# A nanobody against a Ferrimonas nickel transport protein

The target is a nickel transport protein from Ferrimonas, or possibly one domain of it. The binder is a nanobody of 118 residues.

Target sequence: MITLKRFTVLASLALFSASALAHFPIMECWQSNDKVQCQAGWTDGGPAQNYPVTLYDYDDNQLAEQMTDAKSMVQFDKPDSDYYLLYDPSHETTIEVDGADVMLR

Starting nanobody: QVQLQESGGGLVQAGGSLRLSCAGSGRTDDILFMAWFRQAPGKEREFVSSIGWLSGRTVYRDSVKGRFTIARDNAANAVYLQMNSLKPEDTAVYYCAAQLVGEVDLYWGQGTQVTVSS

Backbone model:
């Protein structure tokens, strides 16, 4: 008498699990003069606007934070120290870019 | 503008392999990321794999991990997709895409058909 309603609810929940497979954040960074420039995006396309990108030194001190602009880009002054950048727009996947991999263009 | 041209598609039996290629021309110095997408009849276009042009970081759709491998050749402005252990559900038109510096939208190739027979 009571069991049929619960099976329907469980079947509905299973339909949403596949969406996690197609949409991941990406970011690529390069050096231009004394600036570090990054462009963010998504694997399935589209803009990555108004998301924080944070610059850290190797002691994990935050040196700067900038929001991605209308072109999905951010820019920082290149620090004198070793550094890395974090980009975490989804709260599930964090992109880390080590300063050692940021090449002059 | 960047132009992208795919090649390497074809008909293959399940369990077989194919290697897709995508060659870029034009504004290739500005490429930041390249990707493969696919679209089966009656379905939406879906992401398959991507590679960061500067970092080399790869991303794969879960259903292709371990079977497909994306690779880049920066000097040739090309990206490749090695597809092993192919299944009938991999049947689709495969599209190459690229994102350029300062541009939000992707550039797309014309597509190459992959058909996996059971």
């Amino acid at each position: 008498m009571i069991t049929l309603k619960r099976f329907t609810v469980l079947a509905s929940l299973a339909l949403f699990s596949a969406s996690a497979l197609a949409h991941f954040p990406i970011m690529e960074c390069w050096q231009s003069n004394d600036k570090v420039q990054c462009q963010a995006g998504w694997t399935d396309g589209g803009p990555a606007q108004n998301y924080p990108v944070t610059l850290y030194d190797y002691d994990d001190n935050q040196l700067a934070e900038q929001m991605t602009d209308a072109k999905s880009m951010v820019q920082f002054d290149k620090p004198d120290s070793d550094y890395y950048l974090l980009y975490d727009p989804s709260h599930e996947t964090t992109i880390e870019v080590d300063g050692a991999d940021v090449m002059l263009r | 503008q960047v132009q992208l041209q795919e090649s390497g598609g074809g008909l293959v039996q399940a369990g077989g392999s194919l290697r897709l290629s995508c060659a870029g021309s034009g504004r290739t110095d500005d490429i930041l990321f390249m990707a493969w997408f696919r679209q089966a009849p009656g379905k939406e276009r879906e992401f398959v794999s991507s590679i960061g042009w500067l970092s080399g970081r790869t991303v794969y759709r879960d259903s292709v991990k371990g079977r497909f491998t994306i690779a880049r050749d920066n000097a040739a402005n090309a990206v490749y997709l090695q597809m092993n252990s192919l299944k009938p559900e991999d049947t689709a038109v495969y599209y190459c895409a690229a994102q350029l510096v300062g541009e939000v939208d992707l550039y797309w190739g014309q597509g190459t058909q992959v058909t996996v027979s059971s």

Numbering runs sequentially along each chain and follows no antibody scheme. On the target, the site includes strand residues I26, E28, W30, Q39, W42 and M73, a loop running from T43 to P47, and further loop residues such as K71 and the terminal R105. It therefore mixes nonpolar surface with charges and hydrogen-bonding groups.

The starting nanobody meets this site with all three CDR loops and two framework phenylalanines. Every structure here is predicted, and every outcome is computed rather than measured. Each round makes a set of swaps in the current lead, the best nanobody so far.

1. The swaps I31S, S55N and G102L score far below the starting design. Originally, binder I31 only grazes target R105, S55 hydrogen-bonds to target E28, and G102 makes a backbone hydrogen bond with target Q39. The variant cannot be placed reliably on the target, so there are no new contacts to compare. Glycine allows backbone shapes that leucine disfavors, which may matter, but no single swap can be blamed. The starting design remains the current lead.

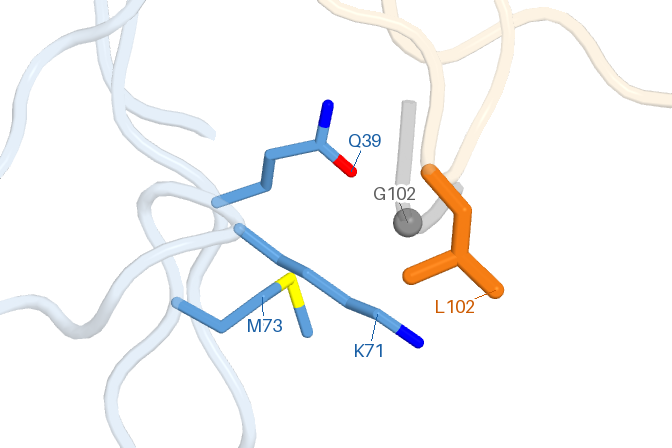
Binder swap G102L is shown with the old residue in gray, the new one in orange, and target Q39, K71 and M73 in blue. The close-ups each come from a single predicted structure, whose polar contacts are dashed; some don't hold up in repeat predictions, and the text doesn't count them.

2. With D30E and L54P, the design scores far below the current lead. Either acid at binder position 30 merely brushes target R105. In CDR2, P54 still lies against target E28 and W30, but the backbone hydrogen bond that L54 makes with E28 disappears. Proline has no amide hydrogen and restricts the backbone, so it is the likelier cause. New hydrogen bonds to target R105 and M27 evidently do not compensate.

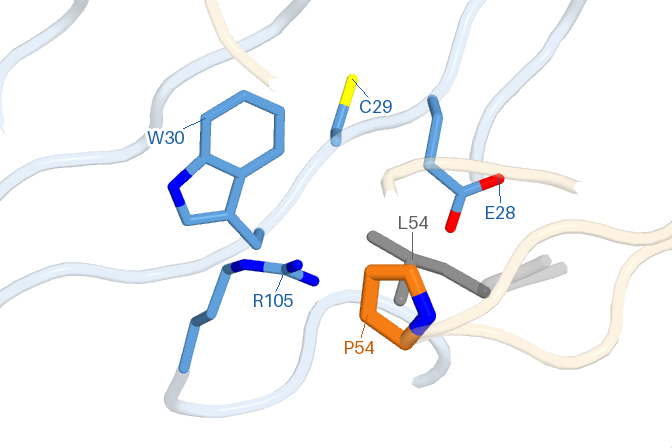
Binder swap L54P is drawn with target E28, W30 and R105.

3. F33R and L106T together score above the current lead. In CDR1, F33 rests on target I26 and T43, whereas R33 keeps only I26. In CDR3, T106 gives up the leucine's contact with target G45. Elsewhere, binder R57 gains a salt bridge to target E28 and I31 a backbone hydrogen bond to target R105, while binder L54 and S55 lose their backbone bonds to E28. The gain may come from this rearrangement. Both swaps are carried forward.

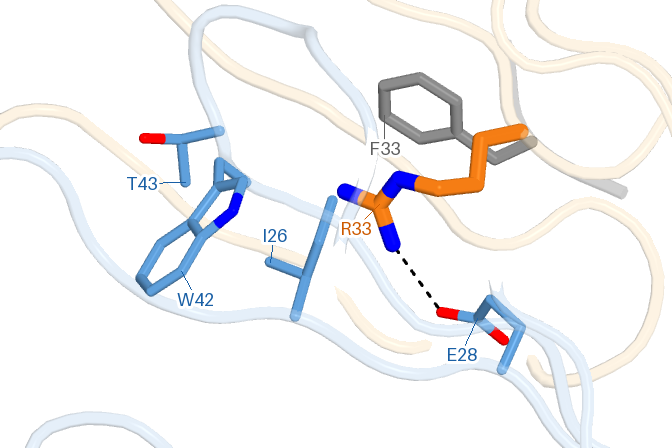
Binder swap F33R appears beside target I26, E28, W42 and T43.

4. Combining R33A, G52F and R57V puts the score far below the current lead. Beforehand, binder R33 touches target I26, G52 skims target E28, and R57 both pairs with that glutamate and bonds to the backbone of target M27. No dependable complex emerges for the variant. Removing two arginines near an acidic residue could be costly, as could crowding from the new ring.

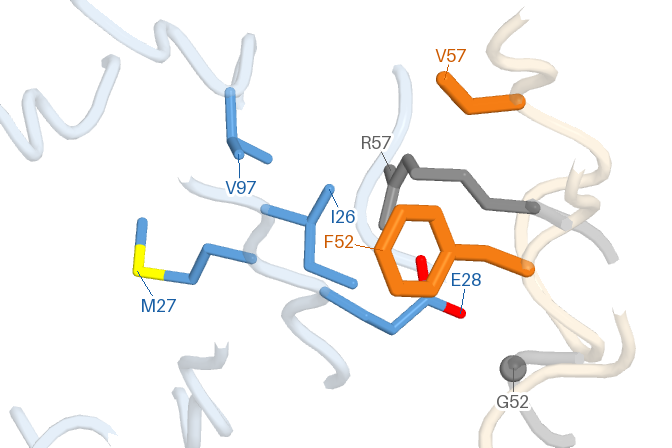
Binder swaps G52F and R57V are shown with target I26, M27, E28 and V97.

5. The CDR2 pair L54F and S55Y scores far below the current lead. Binder F54 keeps the leucine's contact with target R105 and adds W30. Binder Y55 reaches target D101 and M103, but abandons the serine's hydrogen bond to E28. New salt bridges form elsewhere, while binder I31 loses its bond to R105. The result suggests that a small hydroxyl side chain beside E28 is worth more than these outlying contacts.

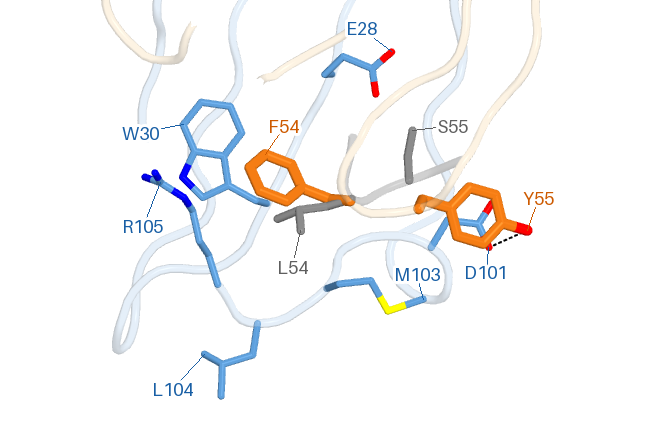
Binder swaps L54F and S55Y are drawn among target E28, W30, D101, M103 and R105.

6. G52L and V104I lift the score above the current lead. Binder L52 now presses against target E28, which glycine hardly reaches. Its neighbor W53 gains a backbone hydrogen bond to E28, and binder R33 bonds to the backbone of target T43, although the R57 salt bridge and a bond from L100 to target Q39 are lost. In CDR3, I104 touches target P47 and K71 just as valine does. Filling space at position 52 is a plausible explanation, but the swaps are not tested separately. Both are kept.

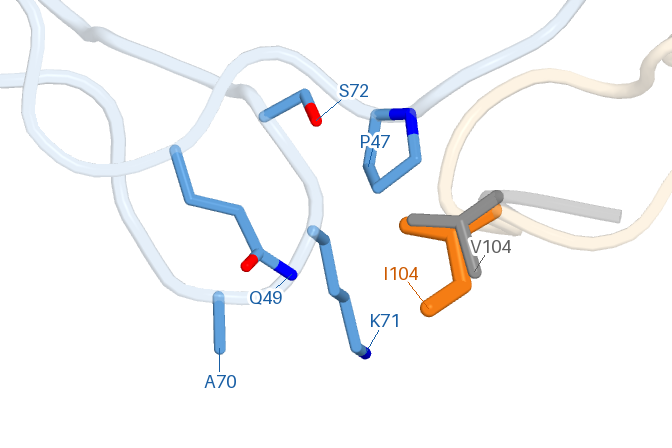
Binder swap V104I is shown near target P47, A70 and K71.

7. A design carrying R33S, L54H and I104V scores far below the current lead. Binder S33 scarcely reaches target I26 and loses the arginine's hold on T43. H54 retains the backbone bond to target E28 but none of the leucine's packing against E28, W30 and R105. Binder V104 keeps the same partners as isoleucine, so the losses in CDR1 and CDR2 seem the likelier cause.

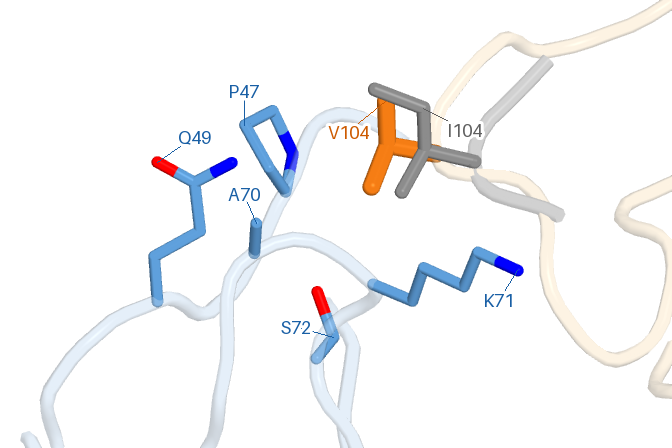
Binder swap I104V is shown near target P47, A70 and K71.

8. L32F, G56R and T106L score above the current lead. In CDR1, F32 keeps the leucine's contacts with target E28 and Q39 and trades W30 for I26. Next to it, R33 adds a hydrogen bond to the backbone of target W42, while a few contacts elsewhere lapse. Binder R56, like the glycine before it, finds no lasting partner, and position 106 only skims target G45 either way. The ring may seat CDR1 better across the strands, though its share is not isolated. All three swaps are kept, restoring the original L106.

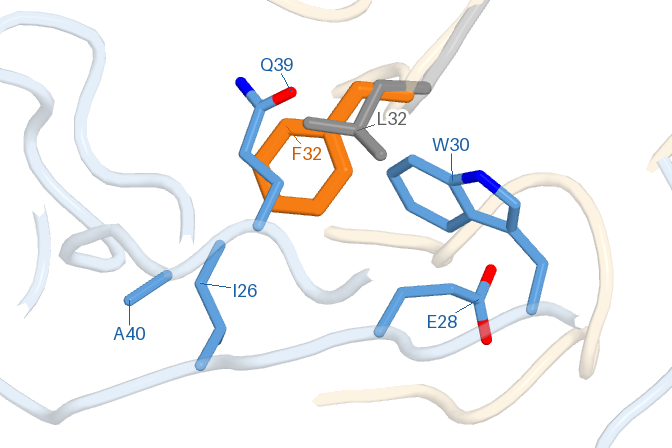
Binder swap L32F appears with target I26, E28, W30 and Q39.

9. With D30Y and R33T, the score falls below the current lead. Binder position 30 stays at the fringe of target R105. T33 still touches target I26 but lacks the arginine's hydrogen bonds to the backbone of W42 and T43. Threonine is probably too short to span that distance, and added packing on target A40 and G45 does not make up the difference.

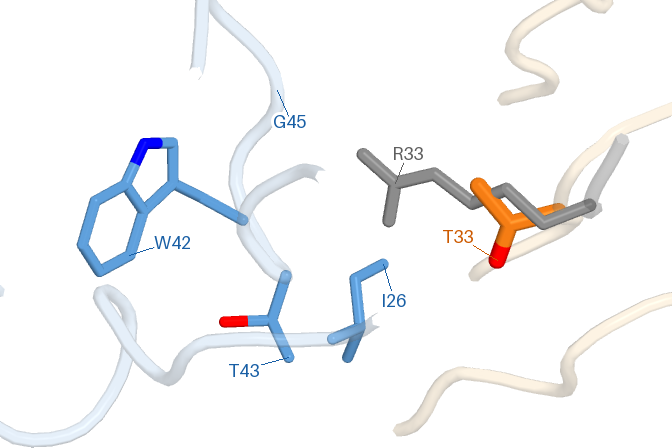
Binder swap R33T is drawn with target I26, W42, T43 and G45.

10. The CDR3 swaps V101F and I104P score far below the current lead. Binder F101 keeps the valine's contact with target W30 and adds R105. P104 gains a backbone hydrogen bond with target G46 but loses the isoleucine's contact with K71. Over in CDR2, W53 loses its bond to target E28. A bulkier, stiffer CDR3 may shift the nanobody, although the contacts do not clearly explain so large a drop.

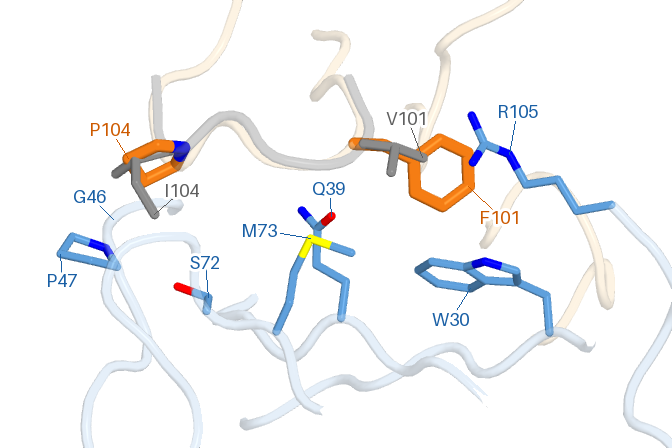
Binder swaps I104P and V101F are shown with target W30, G46, P47 and R105.

11. Changing CDR2 through L54D, S55A and R57H leaves the score far below the current lead. Binder D54 forms a salt bridge with target R105, but it gives up the leucine's contact with W30 and brings a negative charge close to E28. A55 loses the serine's side-chain bond to that glutamate, and H57 loses the arginine's bond to the backbone of target E96. Charge repulsion and missing hydrogen bonds probably both contribute.

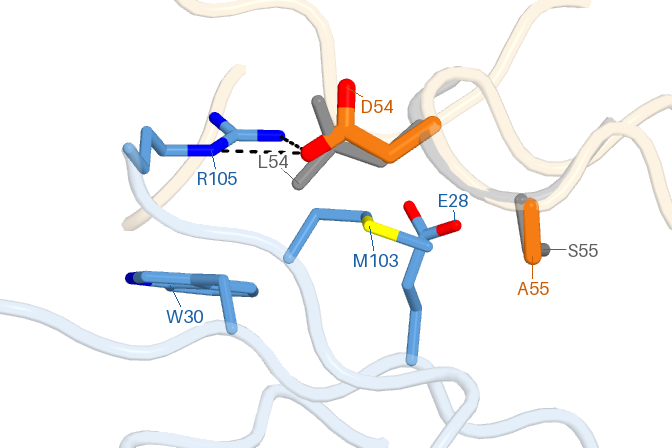
Binder swaps L54D and S55A appear beside target E28, W30, M103 and R105.

12. D30E and L100I score about level with the current lead. Binder position 30 again only brushes target R105. In CDR3, I100 loses the leucine's backbone hydrogen bond to target Q39, while binder D62 picks up a contact with target L21. Both conservative swaps appear tolerated, which suggests that this particular bond is dispensable. Neither is carried forward.

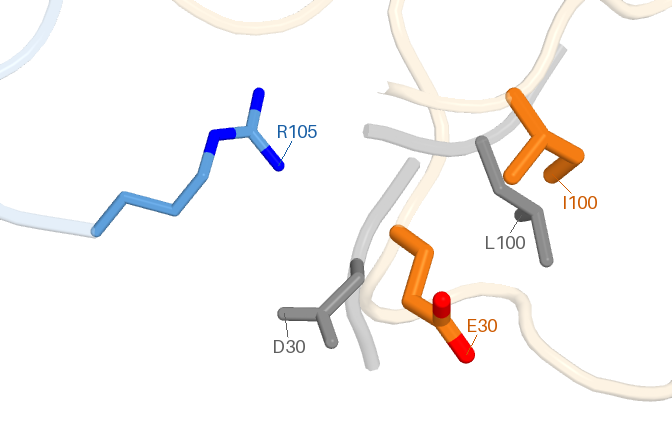
Binder swaps L100I and D30E are shown with target R105.

13. The set L52I, V59P and E103Q scores far below the current lead. Each new residue keeps its predecessor's partners: I52 lies on target I26 and E28, P59 lies on target T43, and Q103 grazes target Q39. The visible loss is the backbone bond from binder W53 to target E28. A beta-branched residue or a proline might distort CDR2, but the contacts explain little of the decline.

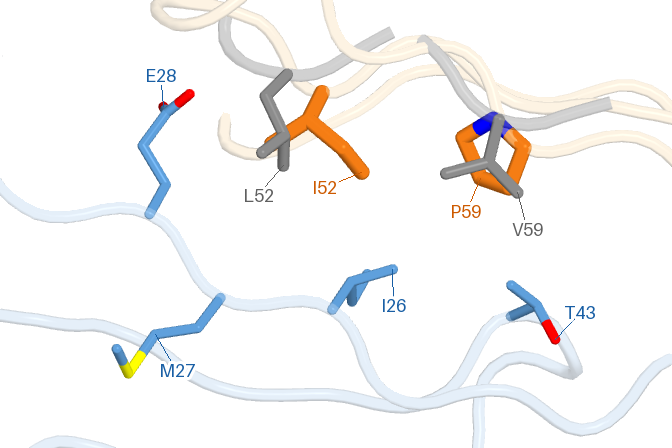
Binder swaps L52I and V59P are drawn with target I26, M27, E28 and T43.

14. F32L and R33K send the score far below the current lead. Binder L32 returns to target W30 and leaves I26. K33 preserves the positive charge, the contact with target I26 and the backbone bond to W42, but not the bond to T43. Arginine's broad guanidinium group can bridge neighboring carbonyls more readily than lysine's single amine. Charge alone seems insufficient here, although the missing ring may matter as much.

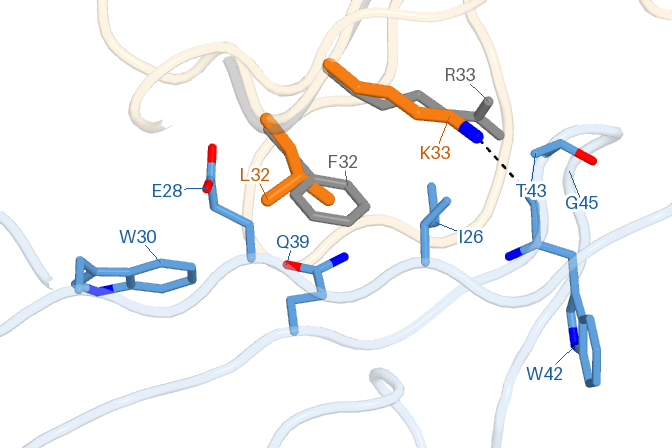
Binder swaps R33K and F32L appear with target I26, W30, W42 and T43.

15. The pair V101H and I104W scores below the current lead. Binder H101 stays on target W30 and adds a hydrogen bond to R105. W104 bonds to the backbone of target G46 but loses the isoleucine's contact with K71. Meanwhile, binder F32 leaves target I26, and binder L54 leaves target R105. As in round 10, gains in CDR3 seem to come at the expense of the other loops.

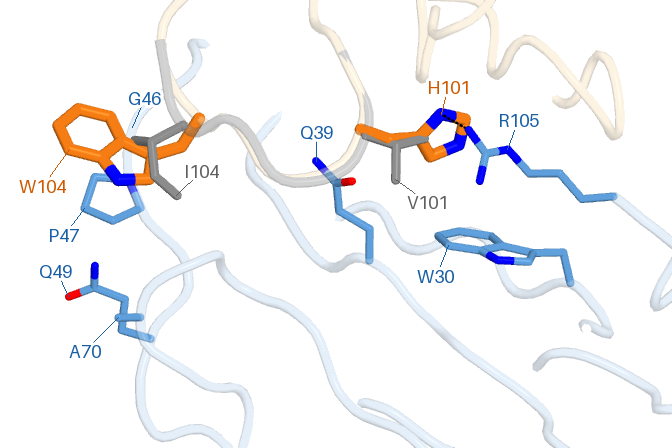
Binder swaps I104W and V101H are shown with target W30, G46, P47 and R105.

16. Together, L100I, V101A and G102E score far below the current lead. Binder I100 again loses its bond to target Q39, a change tolerated in round 12. A101 no longer reaches target W30, while E102 keeps the glycine's backbone bond to Q39 and adds contact with target M73. Uncovering the tryptophan, replacing the glycine, or both probably account for the drop.

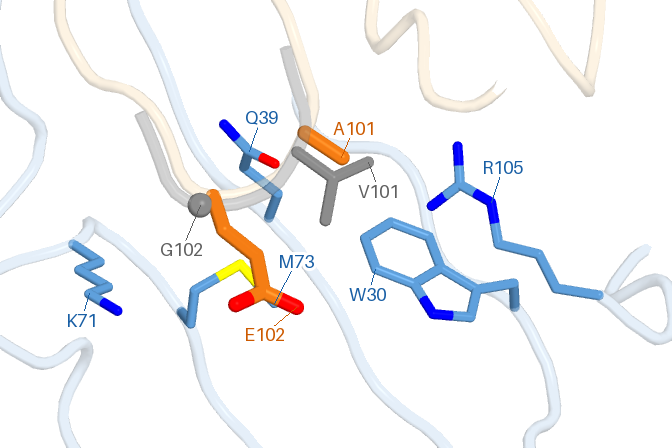
Binder swaps G102E and V101A are drawn with target W30, Q39, K71 and M73.

17. With W53N and G102M, the design scores below the current lead. Binder N53 preserves the backbone bond to target E28. M102 preserves the one to target Q39 and adds packing against K71 and M73, while binder L54 loses touch with target R105. These contacts offer no clear explanation. The tryptophan or the glycine may help its loop take the required shape.

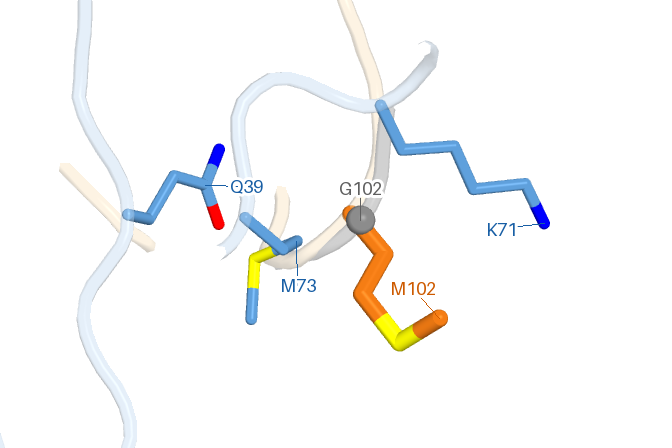
Binder swap G102M appears beside target Q39, K71 and M73.

The best design overall is the lead from round 8. It differs from the start by L32F, F33R, G52L, G56R and V104I, scores far above it, and has a confidently predicted interface.

Final nanobody: QVQLQESGGGLVQAGGSLRLSCAGSGRTDDIFRMAWFRQAPGKEREFVSSILWLSRRTVYRDSVKGRFTIARDNAANAVYLQMNSLKPEDTAVYYCAAQLVGEIDLYWGQGTQVTVSS

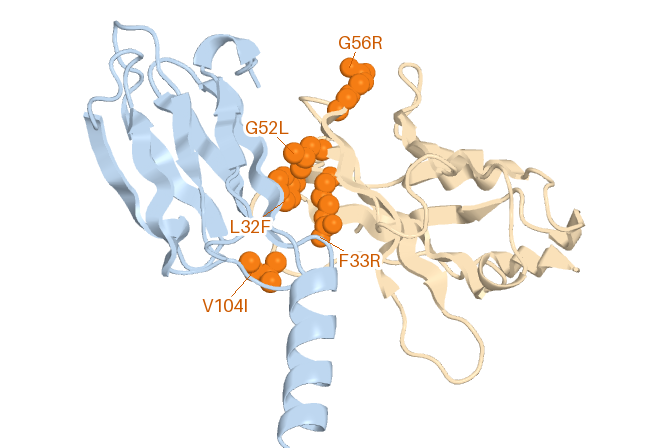
The whole final complex shows the target in pale blue and the binder in pale orange, with side chains that differ from the start as orange spheres.

The predictions favor a binder that surrounds target I26 and E28 with close packing and hydrogen bonds, though each residue preference is inferred from swaps made in groups. In CDR1, they favor phenylalanine at 32 and arginine at 33, which reaches the backbone of target W42 and T43. In CDR2, they favor leucines at 52 and 54, a small hydroxyl side chain at 55, and arginine at 57, with positions 53 to 55 making backbone bonds to target E28.

In CDR3, the preferred pattern is valine at 101 against target W30, glycine at 102 beside target Q39, and isoleucine at 104 over target G46, P47 and K71. Binder F37, F47 and V59 complete the interface at target D44 and T43, although the two framework residues are never varied.

The predictions disfavor shortening binder R33, placing an acid beside target E28, introducing proline into the contact loops, replacing binder G102, or putting rings at binder positions 54, 55, 101 and 104. Extra contacts at the edge of the site are not expected to strengthen binding when they disturb the fit at its center.